# Fitting a minibinder to the loops of cyanate hydratase

A protein surface made largely of loops poses an awkward chemical problem. Exposed backbone groups need hydrogen-bond partners to replace the water a binder pushes away, while nearby nonpolar side chains need close-fitting cover. This site on bacterial cyanate hydratase presented both demands, with charged residues scattered among its aliphatic and aromatic ones.

Target sequence: MQKDQMTSRILAAKKAKSLSWATIAHAAGLSEVYTTSACLGENALPREAADHVATALELGPEIATALTEYANKGEAAPTITKEPLQYRFQEVIYVYGSTLKALIEEKFGPGIMSAIDFTMDVEKVPDPKGDRVKITMNGKFLGYKTW

Starting minibinder, 94 residues: GEELRVISIDDANEVLIEIHYYARKYPYIGVFAHRPGDEVTITLVGKLKEGYRTRSVKFRLRKDDESDRELVEEILNELLEKLRELVEEVERDQ

The predicted pose of the binder on its target:
């Protein structure tokens, strides 16, 4: 089963059952970001988590199998989106990327934050003047070895 | 891949930082990593006059922390070979 076909069936089932991504992720036993990404065809789940997601959505084993299949996102050429919510994240890095680099290098030295040893979470933070989006990124710092 | 090499996450982090280190002197080369579940793809992207060229290496993450220095060196050497090939292709295009 193709990933776009898998995602279409997952989204239809999610809508029909009024399930949240948080509920589906709890069924998977994995983070909301990772589980949602996999359901959108951008990641692969371990077999047990894939089975739990398919069960929670009342979908067949073909969906669970499709959820386990490799998603080759890393080989794609870079793209720029015009969708405003997605573009806002590109803008944050455009405006603050050098600031993040300066602060990280002062605290840790030269290196990178791991894209492999990395987690991310998305929260809604209530506020009387309007709810806030809080995104937390946590990645291992990988220092360049000199000499 | 069903028969991918399997290394620890600490070993994968070593591979990642080393390829970033070697690639950083080539402003026309990007290094990207993508981890779908327990599979990791490290992709080298070279900017051409028209479009992009990519080279990738894949491996899987083991569940424990056991190190395998030979596999780390094998994966890194494969990435470095692909880096050299990509650099030559991009520079020939320029």
């Amino acid at each position: 089963m193709q990933k776009d076909q898998m995602t279409s069936r997952i989204l239809a089932a999610k809508k029909a059952k009024s399930l949240s991504w948080a509920t589906i992720a709890h069924a998977a036993g994995l983070s909301e970001v990772y589980t949602t990404s996999a359901c959108l065809g951008e990641n692969a789940l371990p077999r047990e988590a894939a089975d739990h997601v398919a069960t929670a959505l009342e979908l067949g084993p073909e969906i669970a199998t499709a959820l386990t299949e490799y998603a080759n996102k890393g080989e794609a050429a870079p793209t720029i989106t015009k969708e405003p919510l997605q573009y806002r994240f590109q803008e944050v890095i455009y405006v603050y990327g050098s600031t993040l680099k300066a602060l990280i290098e002062e605290k840790f030295g030269p290196g990178i934050m791991s894209a492999i040893d990395f987690t991310m979470d998305v929260e809604k933070v209530p506020d009387p003047k309007g709810d806030r989006v809080k995104i937390t990124m946590n990645g291992k710092f990988l220092g360049y070895k000199t000499w | 891949g069903e028969e991918l090499r399997v290394i620890s996450i600490d070993d994968a982090n070593e591979v990642l930082i080393e390829i970033h280190y070697y690639a950083r002197k080539y402003p026309y080369i990007g290094v990207f990593a993508h981890r779908p579940g327990d599979e990791v793809t490290i992709t080298l992207v070279g900017k051409l006059k028209e479009g992009y060229r990519t080279r990738s290496v894949k491996f899987r993450l083991r569940k424990d922390d056991e190190s395998d220095r030979e596999l780390v060196e094998e994966i890194l050497n494969e990435l470095l070979e692909k880096l050299r090939e990509l650099v030559e292709e991009v520079e020939r295009d320029q």

All structures and binding effects described here are model predictions, and none is an experimental finding.

At the start, the binder's first helix lay along target I112, I116, L142 and Y144. Its strands and a connecting loop reached the target loops around E42 to A44 and Y70 to A77. Each trial mutated the best binder so far, called the current lead.

## Trial 1: I to K at position 9, F to Y at 32, H to V at 34, K to E at 82

Together, these mutations were computed to be strongly unfavorable, and no reliable complex emerged. Binder I9 had rested against target I116 and D117, while binder H34 had hydrogen-bonded to the backbone of target E42, something a valine side chain cannot do. Binder F32 and K82 had made little or no contact. Either of the first two losses could have mattered.

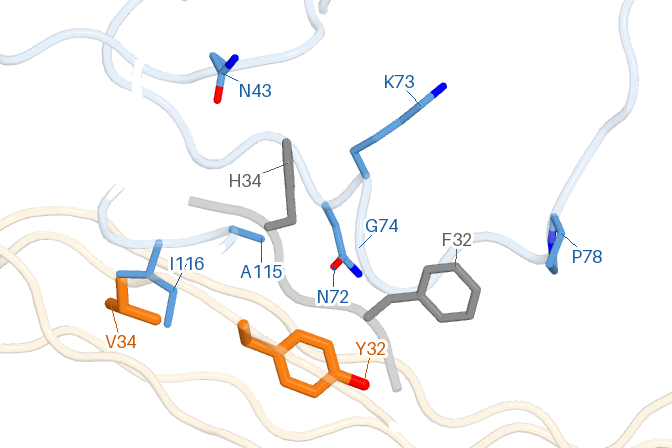
H to V at position 34 and F to Y at 32, overlaid on the earlier pose near target N43, K73 and P78, with old side chains gray, new ones orange and target residues blue. Here and below, any dashes link polar atoms that lie close in one sampled model; only those that persist from model to model count as bonds in the text.

## Trial 2: N to L at position 13, H to E at 34

This pair was also computed to be very unfavorable, leaving the binder's placement uncertain. N13, in the binder's helix, had hydrogen-bonded to target S114 and D117. Leucine offers no polar group to either, and glutamate at 34 would bring negative charge near target E42.

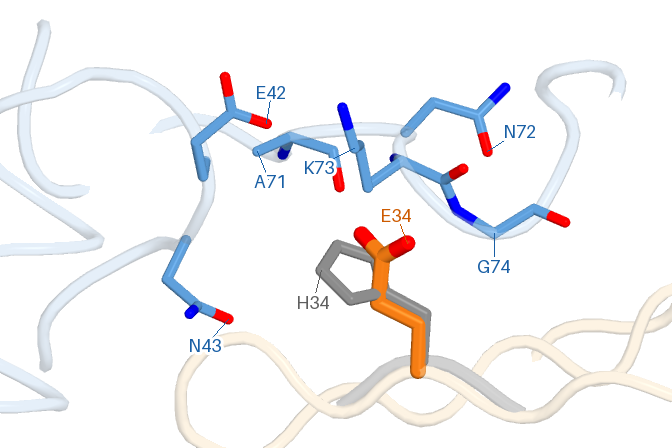
H to E at position 34, overlaid on the earlier pose near target E42, N43 and K73.

## Trial 3: I to T at position 17, H to N at 34

The computed effect was unfavorable, though less severe, and again the docking was uncertain. Binder I17 had nestled among target I112, L142, G143 and Y144, a patch that the smaller, more polar threonine would probably cover poorly. Asparagine at 34 can still hydrogen-bond, but lacks histidine's ring and reach.

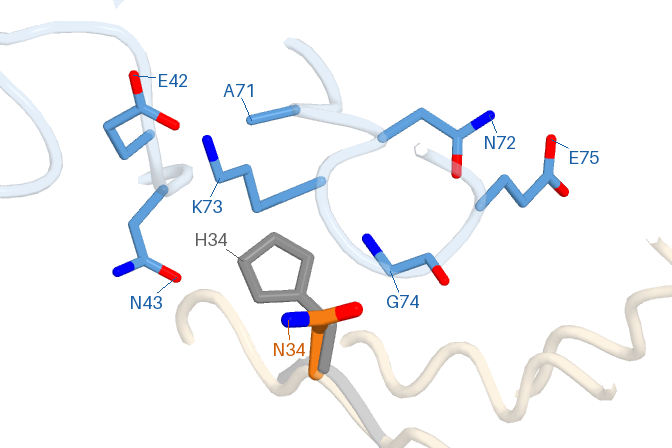
H to N at position 34, overlaid on the earlier pose near target E42, A71 and K73.

## Trial 4: H to Q at position 34, G to F at 37

These two mutations were computed to be highly unfavorable and gave no dependable bound structure. The backbone of binder G37, in a loop, had hydrogen-bonded to target Y34 and A44. Phenylalanine might have disturbed that arrangement, but the simultaneous loss of binder H34 could equally explain the result.

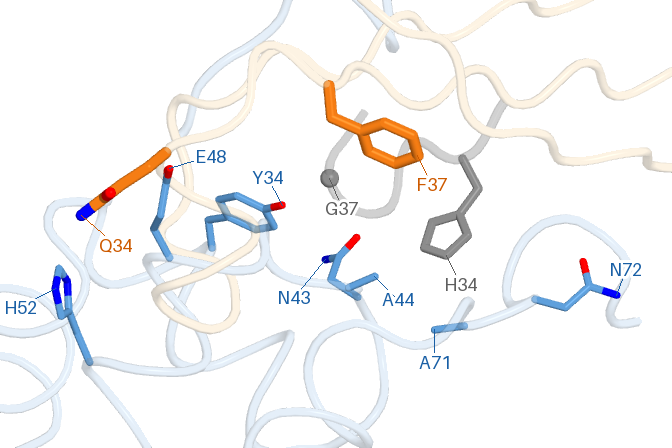
H to Q at position 34 and G to F at 37, overlaid on the earlier pose near target Y34, N43 and A44.

## Trial 5: N to L at position 13, A to R at 33

The combination was computed to be strongly unfavorable, with no trustworthy pose. Besides removing the hydrogen bonds of binder N13, it put a long, charged side chain where binder A33 had fitted against target I116. The two effects could not be separated.

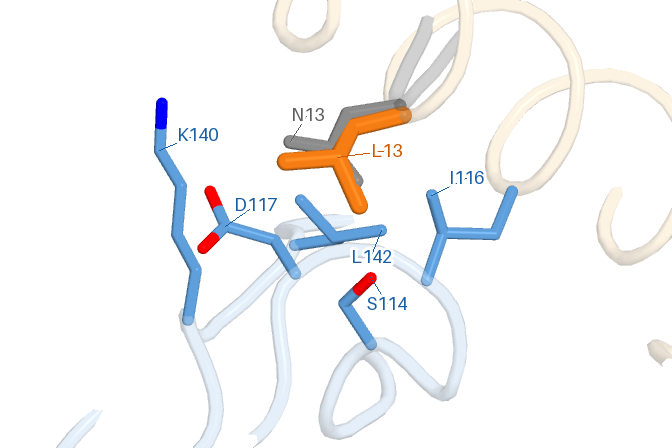
N to L at position 13, overlaid on the earlier pose near target S114, D117 and L142.

## Trial 6: V to R at position 45

This single mutation was computed to be favorable, and the variant became the current lead. Valine on the binder's second strand had only grazed target P78, whereas arginine lay against it. The longer side chain probably helped by bridging the gap, even though contacts from binder A33 to target I116 and binder E39 to target Y70 dropped away.

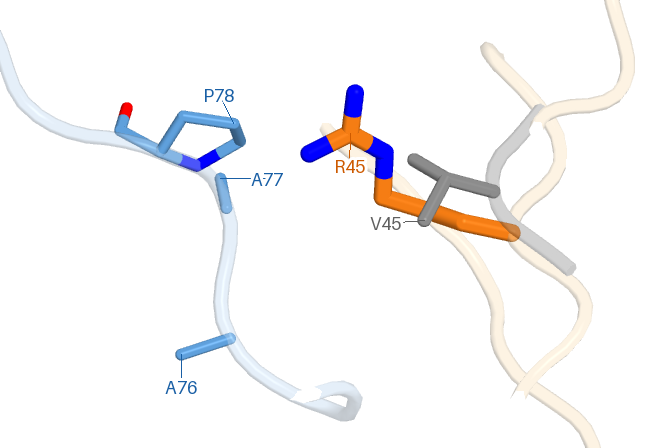
V to R at position 45, with target A76, A77 and P78.

## Trial 7: N to L at position 13, R to H at 35

A strongly unfavorable effect was computed, and the complex could not be placed with confidence. Binder R35 had lain against target I116 and hydrogen-bonded to its backbone, which the shorter histidine might not reach. Yet leucine at 13 had now appeared in several poor variants, making the lost asparagine a recurring suspect.

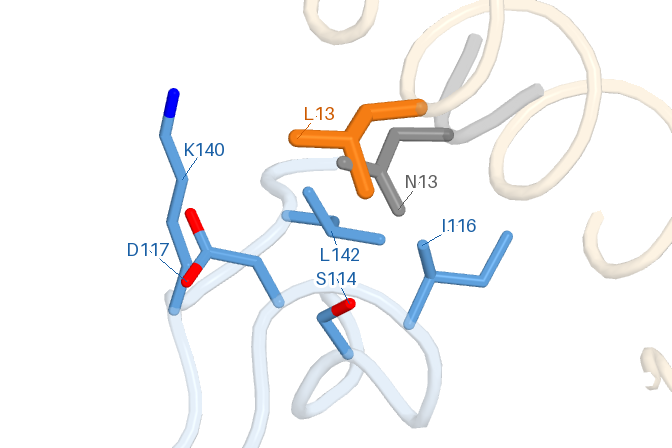
N to L at position 13, with target S114, D117 and K140.

## Trial 8: H to M at position 34

On its own, this mutation was computed to be very unfavorable, and it left no convincing pose. In the current lead, binder H34 hydrogen-bonded to target N43 and the E42 backbone while touching K73. Methionine has similar bulk but no side-chain hydrogen-bond donor, suggesting that filling the space was not enough.

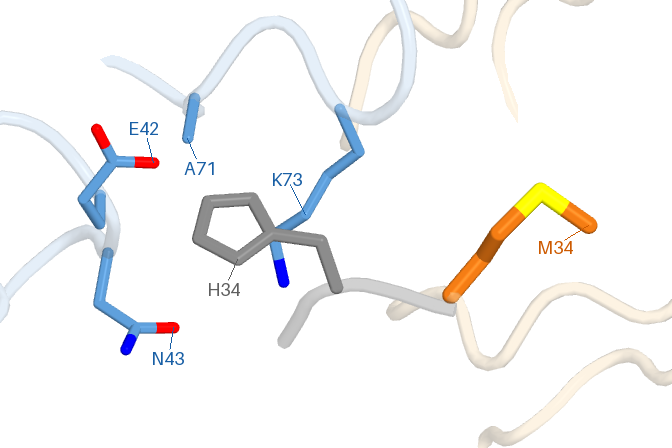
H to M at position 34, with target E42, N43, A71 and K73.

## Trial 9: E to R at position 18, Y to W at 21

The pair was computed to be favorable, and both mutations were carried forward. Binder E18 had scarcely reached target K145, but arginine settled against target W147. Tryptophan at 21 kept tyrosine's contact with target Y144 and also reached W147, as did binder I17. Broad rings and arginine's flat tip both suit aromatic surfaces, so either mutation, or both, may have helped.

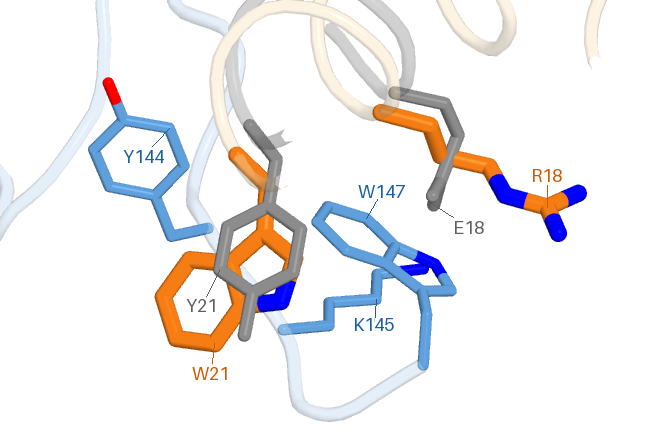
Y to W at position 21 and E to R at 18, with target Y144, K145 and W147.

## Trial 10: L to M at position 16, A to V at 33, R to K at 35, T to D at 41

This set was computed to be strongly unfavorable, and the current lead stayed. Methionine at 16 gave up leucine's contact with target I112, lying along S114 to I116 instead. Valine at 33 pressed against target A115 and I116, lysine at 35 lost the hydrogen bond to the I116 backbone, and aspartate at 41 met target Y70. With contacts both gained and lost, the cause remained unclear.

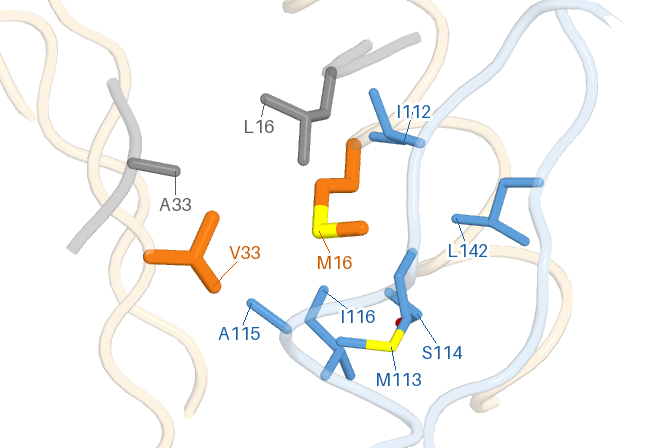
L to M at position 16 and A to V at 33, with target I112, A115 and I116.

## Trial 11: H to M at position 34

Repeated in the newer lead, this mutation was again computed to be highly unfavorable, with no reliable docking. Binder H34 now touched target G74 but still hydrogen-bonded to the E42 backbone. That polar link was common to both backgrounds, and its loss plausibly contributed each time.

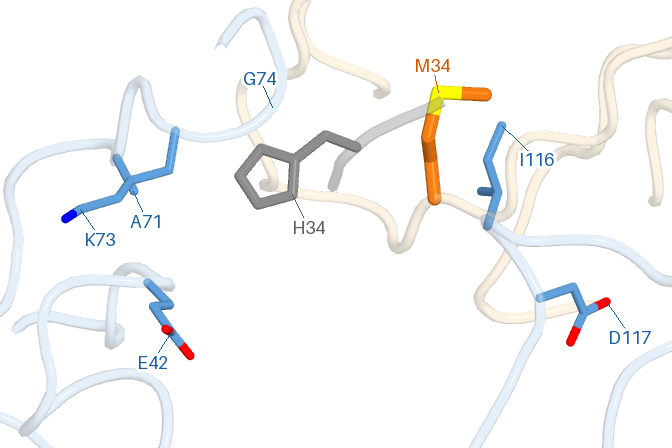
H to M at position 34, overlaid on the earlier pose near target E42, K73 and G74.

## Trial 12: H to S at position 20, R to K at 35, P to V at 36, G to Y at 37

Taken together, these mutations were computed to be favorable and produced a new lead. Binder G37 had by now drifted to the edge of contact, whereas tyrosine reached target L30 and P46 and made a backbone hydrogen bond to target Y34. Valine at 36 met target A44 in place of proline's N43 and A71.

Serine at 20 largely released target I112, and lysine at 35 stayed on target I116 without a hydrogen bond. The added aromatic surface may have outweighed those losses, though no mutation was isolated. Evidently the binder's loop could accept a ring at 37.

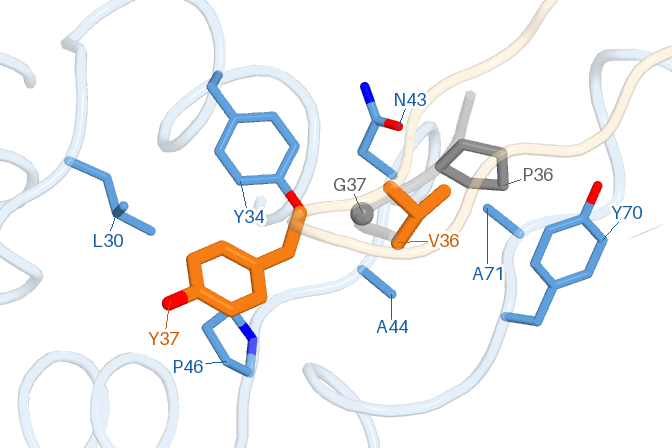
P to V at position 36 and G to Y at 37, with target L30, Y34, A44 and P46.

## Trial 13: N to K at position 13, Y to L at 37

The computed outcome was very unfavorable. Lysine at 13 formed a salt bridge with target D117, but asparagine's hydrogen bond to target S114 vanished. Binder D10 also lost its salt bridge to target K140, and binder I9 and A12 lost contacts, hinting that the helix had shifted. Leucine at 37 touched target A44 to P46 and Y70 but gave up L30 and the backbone bond to Y34.

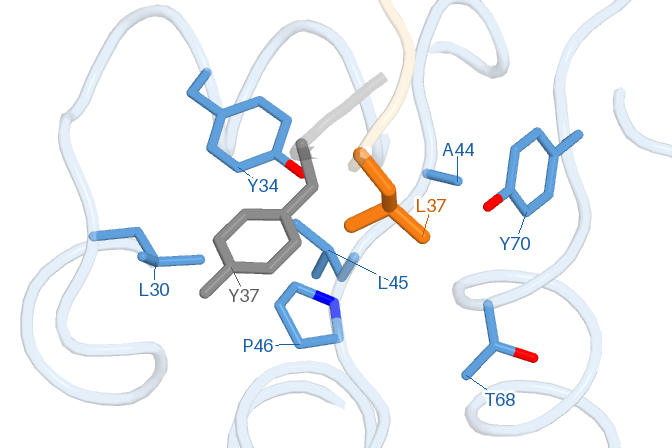
Y to L at position 37, with target L30, Y34, P46 and Y70.

## Trial 14: Y to Q at position 52

This lone mutation was computed to be strongly unfavorable, and the pose became uncertain. Binder Y52, on the third strand, had no consistent target contact in the current lead, so the contacts did not explain the result. Its ring may have supported the binder's own fold.

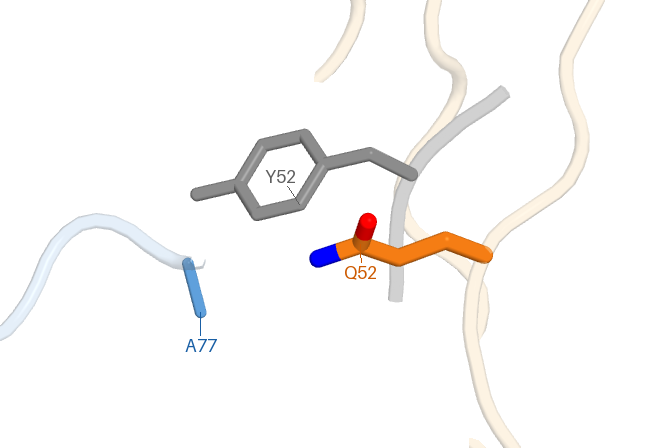
Y to Q at position 52, with target A77.

## Trial 15: I to K at position 17, R to E at 45

Both mutations together were computed to be highly unfavorable. Lysine at 17 kept target L142 and W147 but lost I112, G143 and Y144, consistent with a charged group fitting a nonpolar patch badly. Binder R45 had touched target P78 and donated a hydrogen bond to the A76 backbone. Glutamate, a poor partner for backbone carbonyls, kept neither contact.

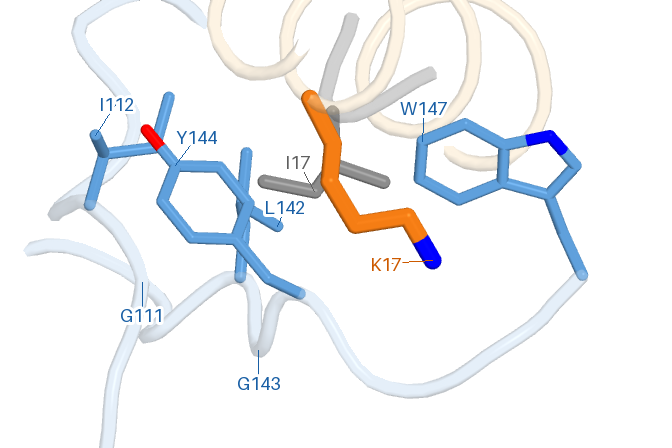
I to K at position 17, with target I112, L142, Y144 and W147.

## Trial 16: V to S at position 36, K to R at 58

This pair was computed to be favorable, and the current lead took on both mutations. Binder V36 had simply touched target A44. Serine hydrogen-bonded to the backbones of target A44 and A71 and lay against Y70, while binder H34 regained its bond to the E42 backbone. Arginine at 58 made no lasting contact where lysine had brushed target Y70, so the small hydroxyl between two target loops seemed the likelier contributor.

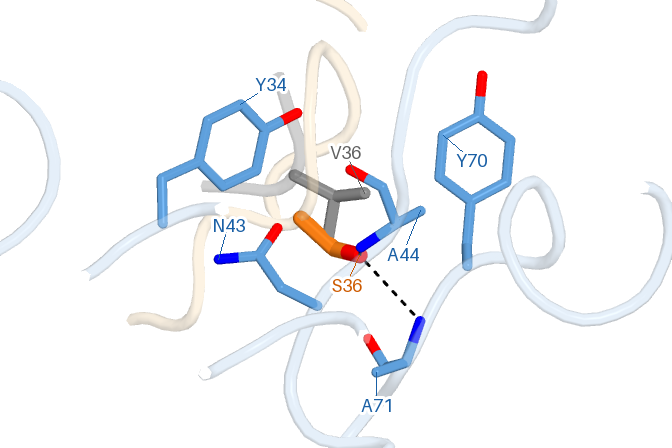
V to S at position 36, with target A44, Y70 and A71.

## Trial 17: D to G at position 10, V to A at 40

A large unfavorable change was computed, without a dependable complex. Binder D10 had sat near the like-charged target D117 but also formed a salt bridge with K140. Glycine removed both interactions and tends to weaken helices. Alanine at 40 would also offer target I116 less cover than valine had.

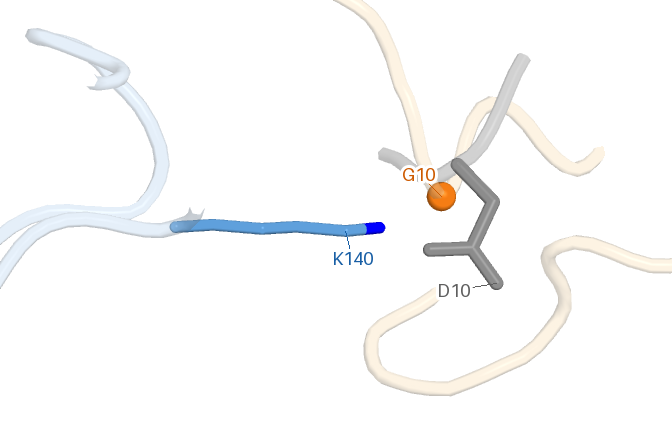
D to G at position 10, with target K140.

## Trial 18: L to I at position 16, R to N at 24, Y to K at 37, E to P at 39

These mutations were computed to be strongly unfavorable, and no credible pose remained. Binder L16 had touched target I112 and I116, binder R24 had touched target Y144, and binder Y37 and E39 had both met target Y70. Isoleucine branches differently, asparagine is shorter, lysine has no ring, and proline can disrupt a strand. Any of these could have contributed.

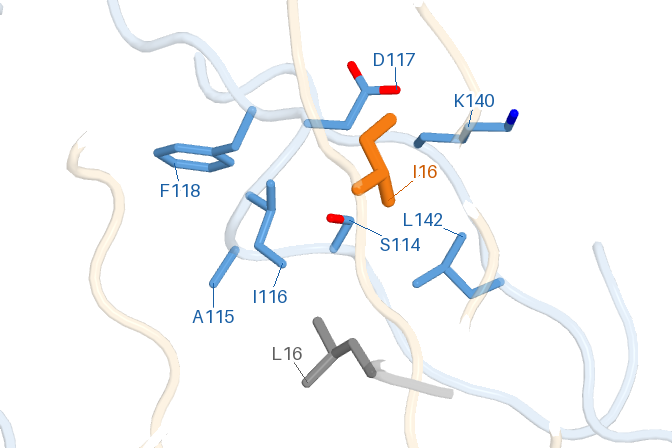
L to I at position 16, overlaid on the earlier pose near target S114, I116 and L142.

## The resulting design

The best design came from trial 16. Relative to the start it carried R18, S20, W21, K35, S36, Y37, R45 and R58, which together were computed to be strongly favorable, with a confidently modelled interface.

Final sequence: GEELRVISIDDANEVLIRISWYARKYPYIGVFAHKSYDEVTITLRGKLKEGYRTRSVRFRLRKDDESDRELVEEILNELLEKLRELVEEVERDQ

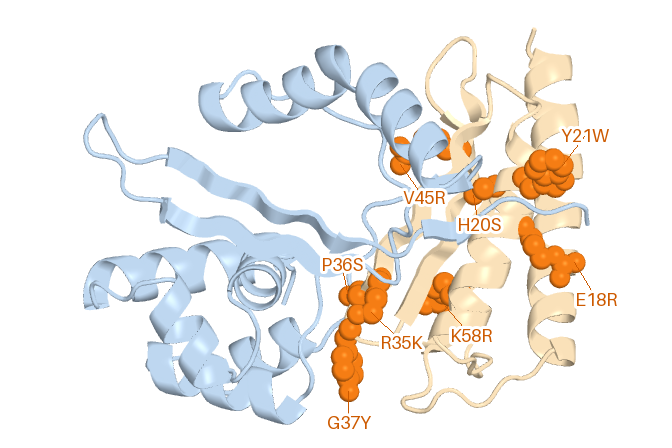
The whole final complex, with the target pale blue, the binder pale orange and side chains that differ from the start as orange spheres.

## What this target wants from a binder

Along the binder's helix, the predictions favor nonpolar cover with precise polar contacts beside it. Binder I9, A12 and L16, joined by A33 and V40 on the strands, covered target I116. Binder I17 filled the patch around target I112 and L142, and R18 and W21 extended the interface onto W147. Binder N13 paired with target S114 and D117, and D10 with K140.

At the target's loops, the predictions favor side chains that hydrogen-bond to backbone: histidine at binder position 34, serine at 36 and the far-reaching arginine at 45. Tyrosine at 37 supplied a broad surface against target P46 and Y70.

The clearest changes to avoid are replacing binder H34 or Y52, since a single mutation at either was computed to be strongly unfavorable. The predictions also lean against replacing binder N13 or putting polar residues at 17, although those mutations were only tried alongside others.